A binder for this site on bacterial dUTP diphosphatase had to cover a patch of isoleucine, alanine and proline side chains while accommodating the charged, mostly acidic residues around it. The designs were variants of an 87-residue helical minibinder. All structures and effects on binding described here came from prediction, and none was measured in a laboratory.

Target sequence: MNYKIQIKRVHKNAVIPSYQTPGSAGFDFHLVEDIIIAPRAIAKVPTGLVINVPDKHVLLIPSRSSSPLRKGVTVANAIGVVDSDYCGPNDEIFLLILNLTDEPVELKIGDRLAQGLIVPVLQAEIKEVEEMPGTDRGGHGSTGC

Starting binder sequence: GYLTRRESRRLARELIRQIRRLAEEVAGELESPRERREQRKLGRSLVRMMRRRVREKPNTREELENYARQALKALRDGLELLKREAQ

Structure prediction before any mutation:
């Protein structure tokens, strides 16, 4: 099943991402400006994109696997989470990029540090209970390993 | 367009003076000798990176000025991080 998403560029250097192969799970974001991140600091890095994530889906933004090894950076909040309603005219997606090293890190326009995955997601109705109705499954070693 | 090698070195020298000046000013806001050393080290790293950039490839005026702007921002961000940790 092919899903369509709407993307608007909001920066002159923005790049419309694509899936590299039919089997690709995600598409890569590109930096739209040069930036220097101080040692151990987090920077809010523009992508130049607004993305209309389909209803009942979420856009997840992990690092590319090469980012920590080759660039010394990672996505600071572990995985970016973009809600389906974050798509107004000025709702640009920003990356939170952490410099893992003790040196300044220079990042360039076009660098690909993070990728995006479109994932189905459910919003649960949350109900507090006083008692759970079942019996314990036991999970922390209780099954005899 | 791209600057000549002479123009690049001249502009870089001016921008490096700005980076060094801010690095000392920021270090002066820190009470810990260790933190001052860390901030001065950051300044030296940023200058070294600028010199490498100018030596290894041609640059436009905008590219060098943008690098300097980012370097100055990194110095301020470094100060704020060190101040937050000192509390």
């Amino acid at each position: 099943m092919n899903y369509k998403i709407q993307i608007k560029r909001v920066h002159k250097n923005a790049v419309i991402p694509s899936y590299q192969t039919p089997g690709s799970a995600g598409f890569d974001f590109h930096l739209v400006e040069d930036i220097i991140i101080a040692p151990r600091a987090i920077a809010k890095v523009p992508t130049g994109l607004v993305i209309n994530v389909p209803d009942k889906h979420v856009l997840l933004i992990p690092s590319r696997s090469s980012s920590p090894l080759r660039k010394g950076v990672t996505v600071a909040n572990a995985i970016g989470v973009v809600d389906s309603d974050y798509c107004g005219p000025n709702d640009e997606i920003f990356l939170l990029i952490l410099n893992l090293t003790d040196e300044p890190v220079e990042l360039k326009i076009g660098d690909r540090l993070a990728q995006g995955l479109i994932v189905p997601v459910l919003q649960a109705e949350i109900k507090e209970v006083e008692e759970m109705p079942g019996t314990d499954r036991g999970g922390h070693g209780s099954t005899g390993c | 367009g791209y600057l000549t090698r002479r123009e690049s070195r001249r502009l870089a020298r001016e921008l490096i003076r700005q980076i060094r000046r801010l690095a000392e000013e920021v270090a002066g806001e820190l009470e810990s000798p260790r933190e001052r050393r860390e901030q001065r080290k950051l300044g030296r790293s940023l200058v070294r990176m600028m010199r490498r950039r100018v030596r290894e490839k041609p640059n436009t005026r905008e590219e060098l000025e943008n690098y300097a702007r980012q370097a100055l921002k990194a110095l301020r961000d470094g100060l704020e991080l060190l101040k937050r940790e000192a509390q």

In the starting model, binder L42, S45, L46 and M49 on helix 2 gathered around target P104, while binder Y67, Q70 and A74 on helix 3 joined L46 against target I36. Among the charged residues, binder K41 and R48 paired with target E103, and binder R53 with target E106. Each step was built on, and compared with, the best design so far, called the parent.

In step 1, the predicted interface after Q70M was plausibly as stable as before. The binder's glutamine had rested on target D34, I35 and I36 and made a hydrogen bond to the I36 backbone. Methionine covered the same residues without that bond, so its long nonpolar chain may have made up the difference. The parent kept Q70.

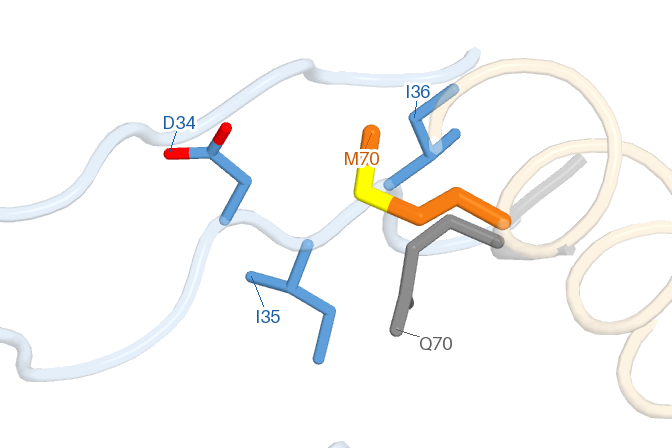
Binder Q70M beside target D34, I35 and I36, with the old side chain in gray, the new one in orange and target residues in blue. Each close-up shows one of several predicted models, with close polar atoms joined by dashes; the description keeps to bonds found in a majority of the models.

When introduced in step 2, A74F severely impaired predicted binding. The alanine on helix 3 had sat against target I36 and A38, and the phenylalanine variant could not be placed reliably on the target. An aromatic ring probably needed more room than this close approach allowed, and A74 stayed.

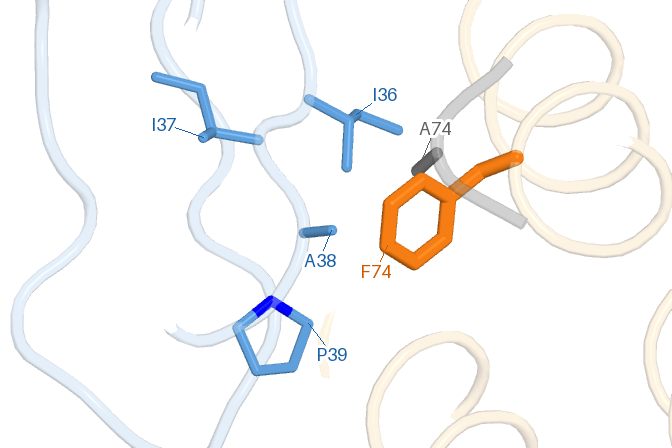
Binder A74F with target I36, I37, A38 and P39.

Applied together in step 3, K57R and L81I were predicted to be highly beneficial for binding. In a binder loop, K57 had lain near the like charge of target K108, whereas R57 made no lasting target contact. On helix 3, L81 had leaned on target R40, and I81 met target A41. Elsewhere, binder M49 spread onto target I36 and E106, and binder Y67 gained a hydrogen bond to E106. Binder R48 and R53 lost their original salt bridges, and R53 also left the vicinity of target K108. Reduced repulsion and closer packing could both have contributed, but neither substitution was tested alone. The pair was carried forward.

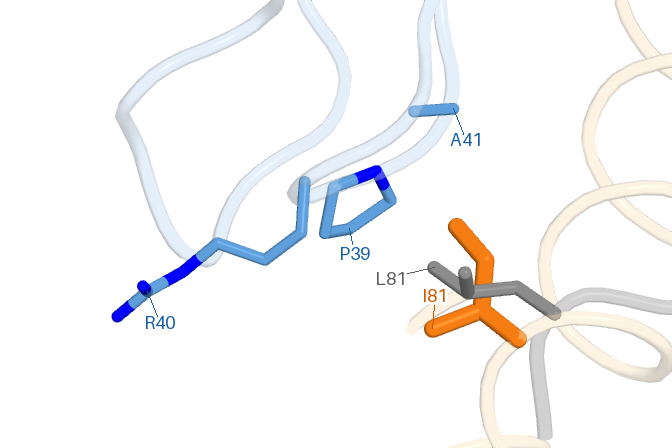
Binder L81I with target P39, R40 and A41.

In step 4, the Q70V variant looked like a much worse binder than the parent in the prediction. Valine still touched target D34, I35 and I36 but lost the backbone hydrogen bond, and binder M49 came away from target I36. Methionine had done without that bond in the earlier parent, so the likelier trouble was valine's short, branched shape, which also suits a helix poorly. Q70 was retained.

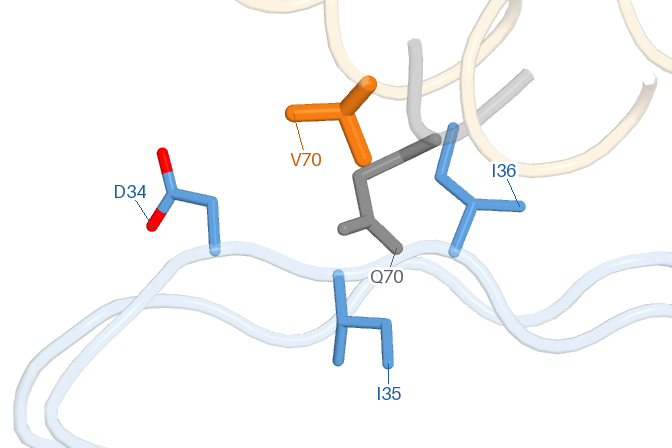
Binder Q70V against target D34, I35 and I36.

Computed binding after L42F, in step 5, was far worse than that of the parent. The helix 2 leucine had lain against target P39 and P104, and phenylalanine reached A38 as well. However, binder M49 withdrew from target I36 and E106, and binder R53 returned close to the positive charge of target K108. The ring seemed to gain its extra contact by disturbing the wider fit, and it was dropped.

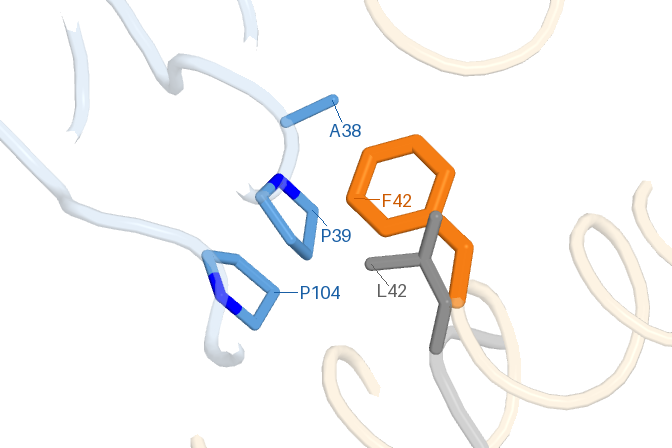
Binder L42F with target A38, P39 and P104.

In step 6, L42Q and R53M yielded a binder expected to grip the target far less firmly. These helix 2 substitutions put a polar amide where leucine had covered target P39 and P104, and removed an arginine that in this parent paired with target D34. No dependable bound arrangement emerged, and this step alone could not divide the blame. Neither was kept.

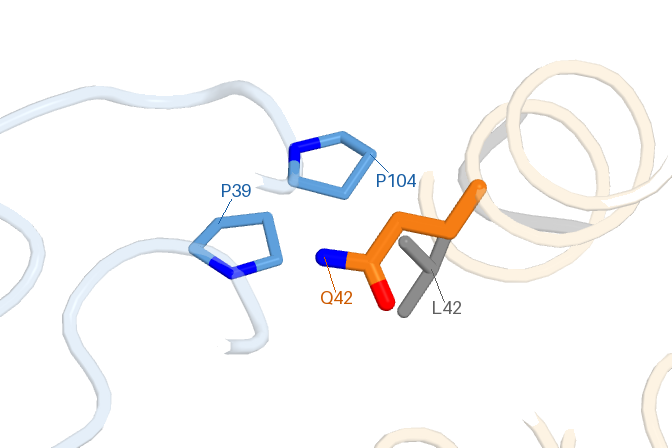
Binder L42Q near target P39 and P104, with the variant laid onto the parent's pose.

In step 7, the modelled interface after D77F was plausibly much less stable. The helix 3 aspartate had only grazed target A38, while phenylalanine settled against target A41. These contacts did not explain the loss, although they showed that added nonpolar contact was no guarantee of a better design. The parent was unchanged.

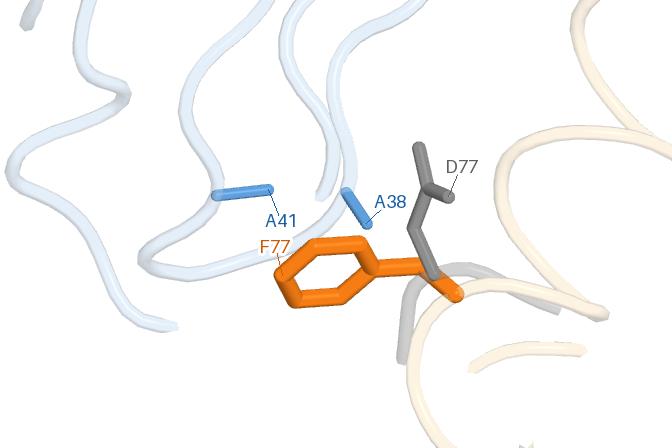
Binder D77F with target A38 and A41.

Introduced in step 8, M49K greatly weakened predicted binding. From helix 2, methionine had spanned target I36, P104 and E106, whereas lysine held only P104. Despite the acidic residues nearby, the lysine found no salt bridge. Its charged tip was probably a poor match for the nonpolar surface that methionine had covered, and M49 remained.

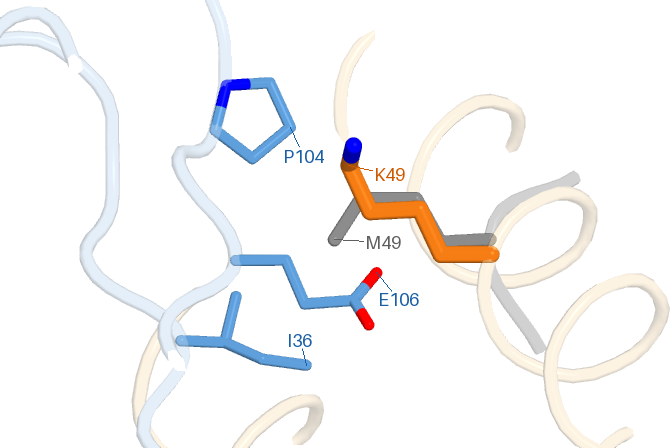
Binder M49K with target I36, P104 and E106.

Applied in step 9, Q39M and K41R were predicted to be neutral as a pair. Binder position 39, on helix 2, had no persistent contact with the target before or after. Arginine at binder position 41 preserved the salt bridge to target E103, suggesting that either positive side chain could serve. The pair was not carried forward.

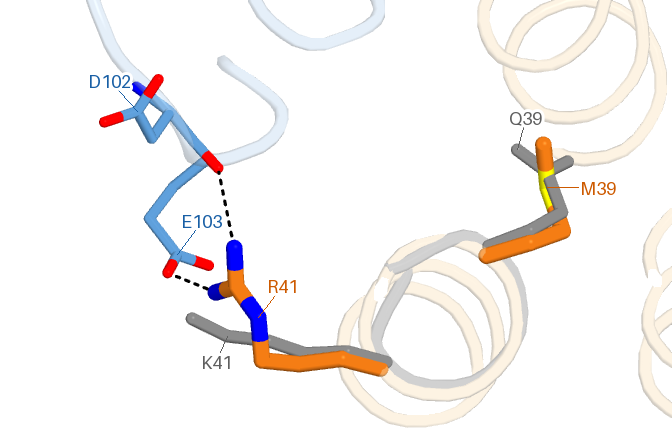
Binder K41R and Q39M, shown with target D102 and E103.

The A71I variant of step 10 looked neither better nor worse than the parent in computed binding. The helix 3 alanine had scarcely reached target I36, and isoleucine packed against it, but binder L46 lost its own contact with that residue. One nonpolar contact may simply have replaced another. A salt bridge also appeared between binder E85 and target R40, with no net gain, and A71 stayed.

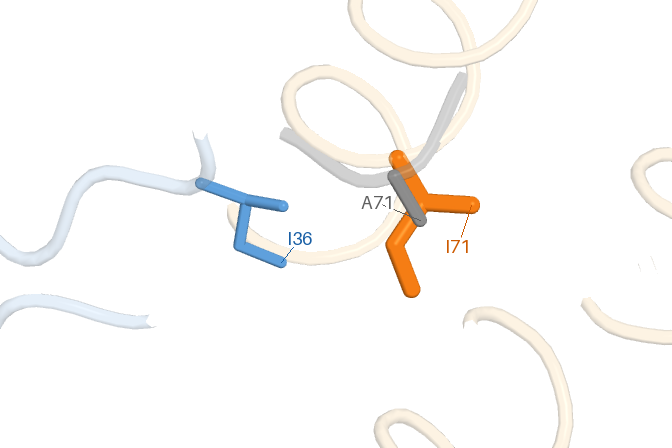
Binder A71I next to target I36.

Predicted binding after I81M, in step 11, was much worse than that of the parent. Isoleucine had rested on target A41, but methionine found no stable partner. Binder M49 lost target I36 and E106, and binder R48 and R53 reverted to their starting salt bridges. A compact, branched side chain may have seated this end of helix 3 better than a flexible one, and I81 was kept.

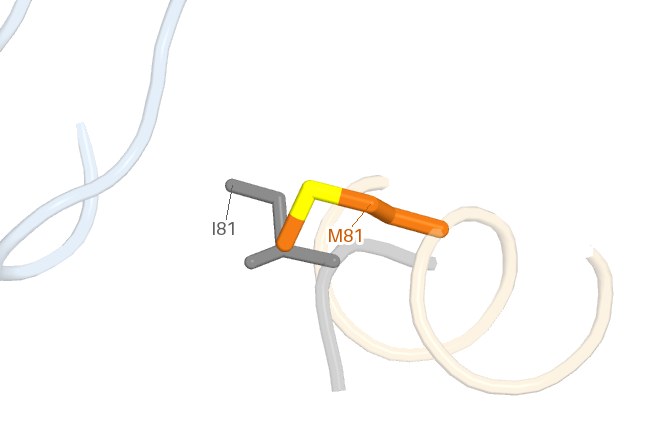
Binder I81M, with the parent laid onto the new pose and no target residue close enough to draw.

In step 12, L42Q alone yielded a binder predicted to hold the target far less firmly. With the leucine gone from target P39 and P104, the variant had no well-defined position on the target. Glutamine is similar in size but polar, so the proline rings appeared to need a hydrocarbon partner. This substitution could have accounted for step 6 by itself, leaving the effect of R53M unknown. It was discarded.

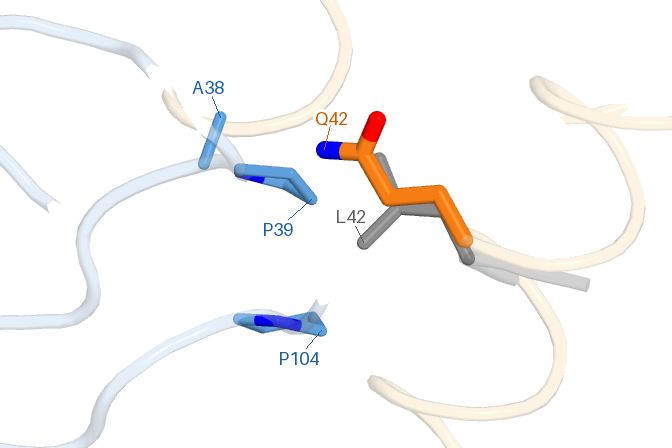
Binder L42Q with target A38, P39 and P104.

In step 13, the computed interface after A86S was plausibly as stable as the parent's. Near the binder's C terminus, neither alanine nor serine engaged the target, which fitted the outcome. Binder L46 lost its contact with target P104 at no evident cost. The substitution was not adopted.

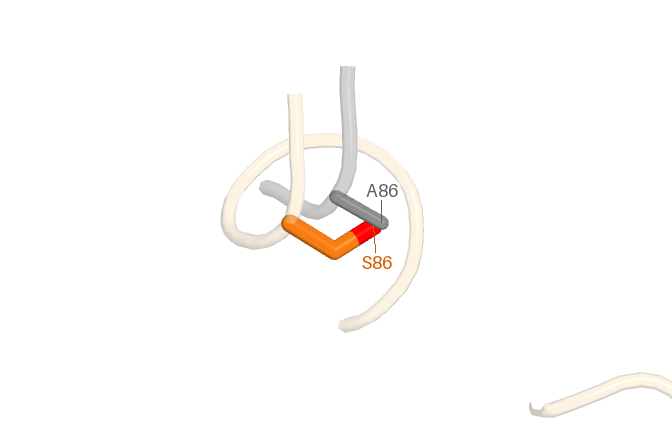
Binder A86S, with no target residue near enough to be drawn.

When introduced alone in step 14, Q39M had no appreciable effect on predicted binding. As in step 9, neither side chain at this helix 2 position stayed in touch with the target, so the added hydrophobicity presumably had nothing to cover. The parent kept Q39.

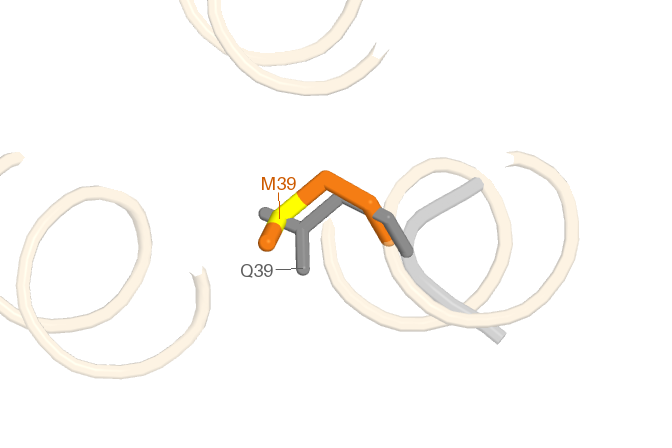
Binder Q39M, with no target residue within drawing range.

Applied in step 15, L46F was predicted to be very detrimental to binding. This helix 2 leucine had bridged target I36 and P104 in the middle of the patch, and the variant's placement on the target became uncertain. Since phenylalanine is also hydrophobic, its bulk and flat shape were the probable cause. L46 was retained.

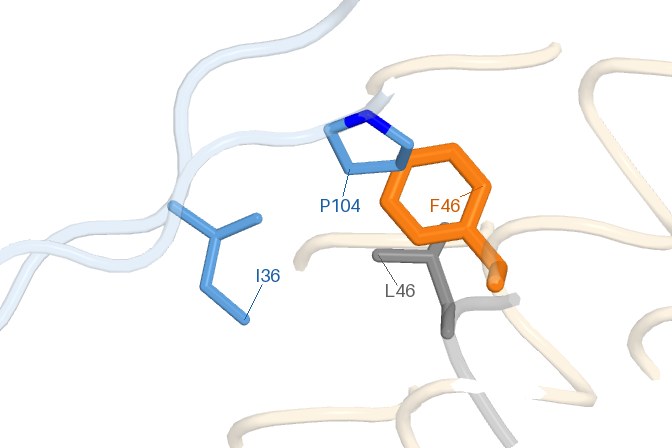
Binder L46F with target I36 and P104.

In step 16, the E35H variant looked like a better binder than the parent in the prediction. Neither glutamate nor histidine at this helix 2 position made a sustained target contact, so the contacts offered no explanation. Removing a negative charge might have eased long-range repulsion from the acidic site, but that remained conjecture. The variant became the parent.

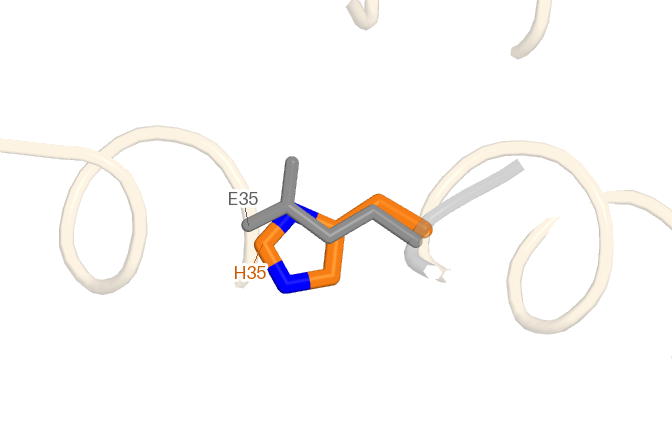
Binder E35H, with no target residue close enough to show.

In step 17, L46E yielded a binder expected to grip far less firmly than the parent. Where leucine had covered target I36 and P104, glutamate gave no trustworthy model of the complex. Burying a carboxylate against those side chains would likely cost it its water without supplying a partner. Together with step 15, this suggested that both shape and hydrophobicity mattered here, and L46 stayed.

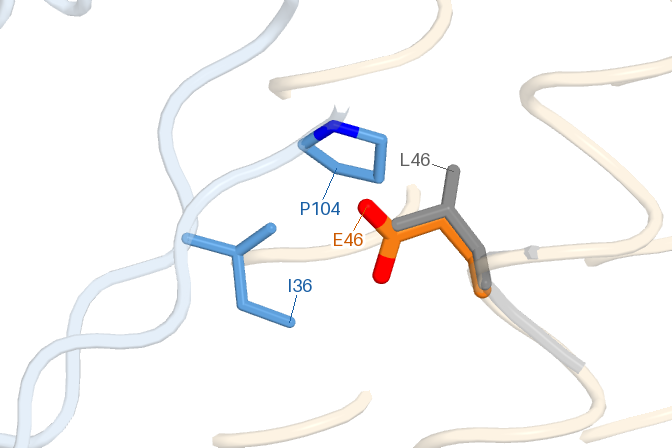
Binder L46E near target I36 and P104, with the variant laid onto the parent's pose.

Modelled binding after N66H, in step 18, was better than that of the parent. The helix 3 asparagine had only brushed target D34. Histidine lay against target E33 and D34 and formed a hydrogen bond to the D34 backbone. Its ring offers both a packing surface and polar nitrogens, which probably suited this acidic loop. The substitution was kept.

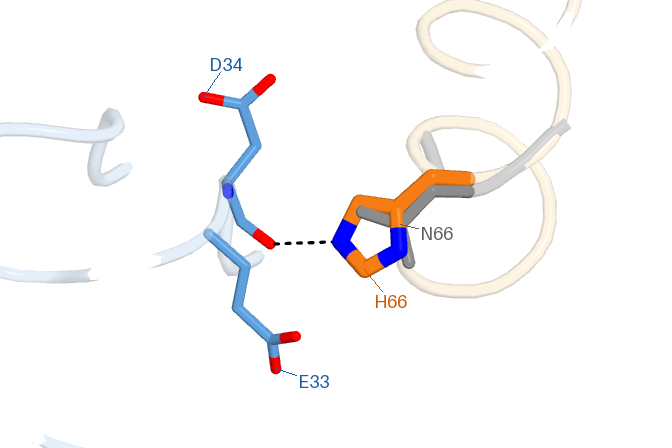
Binder N66H with target E33 and D34.

The best design overall carried E35H, K57R, N66H and L81I. It ranked far above the start in predicted binding, and its interface was modelled with confidence.

Final binder sequence: GYLTRRESRRLARELIRQIRRLAEEVAGELESPRHRREQRKLGRSLVRMMRRRVRERPNTREELEHYARQALKALRDGLEILKREAQ

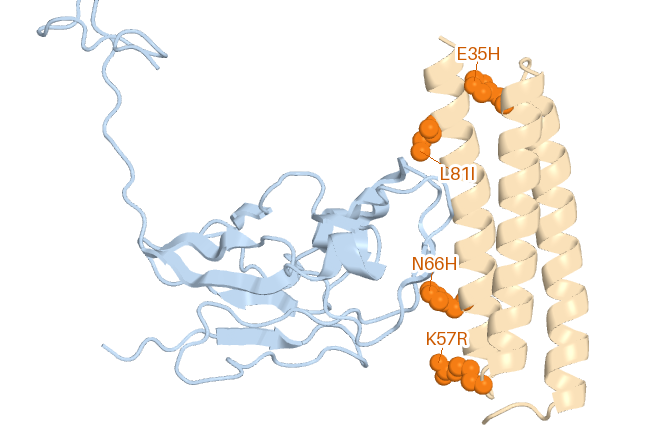
The whole final complex, with the target in pale blue, the binder in pale orange and side chains that differ from the start as orange spheres.

The predictions favored a closely fitted nonpolar center over target I36, A38, P39 and P104: leucines at binder positions 42 and 46, methionine at 49 and a small alanine at 74. Along helix 3 they also favored isoleucine at 81 against target R40 and A41, histidine at 66 reaching the target D34 backbone, and a long side chain, glutamine or methionine, at 70. Binder Y67, never varied, packed on target I36 and hydrogen-bonded to target E106. At the rim, lysine or arginine at binder position 41 paired with target E103, and binder R53 with target D34. Away from direct contact, histidine was preferred to glutamate at binder position 35.

The predictions disfavored phenylalanine at binder positions 42, 46, 74 and 77, the polar or charged replacements tried at 42, 46 and 49, valine at 70 and methionine at 81. The better designs also kept positive charge away from target K108. Salt bridges gained at the rim did not rescue variants in which binder M49 had slipped off target I36, so the fit of the nonpolar center appeared to come first.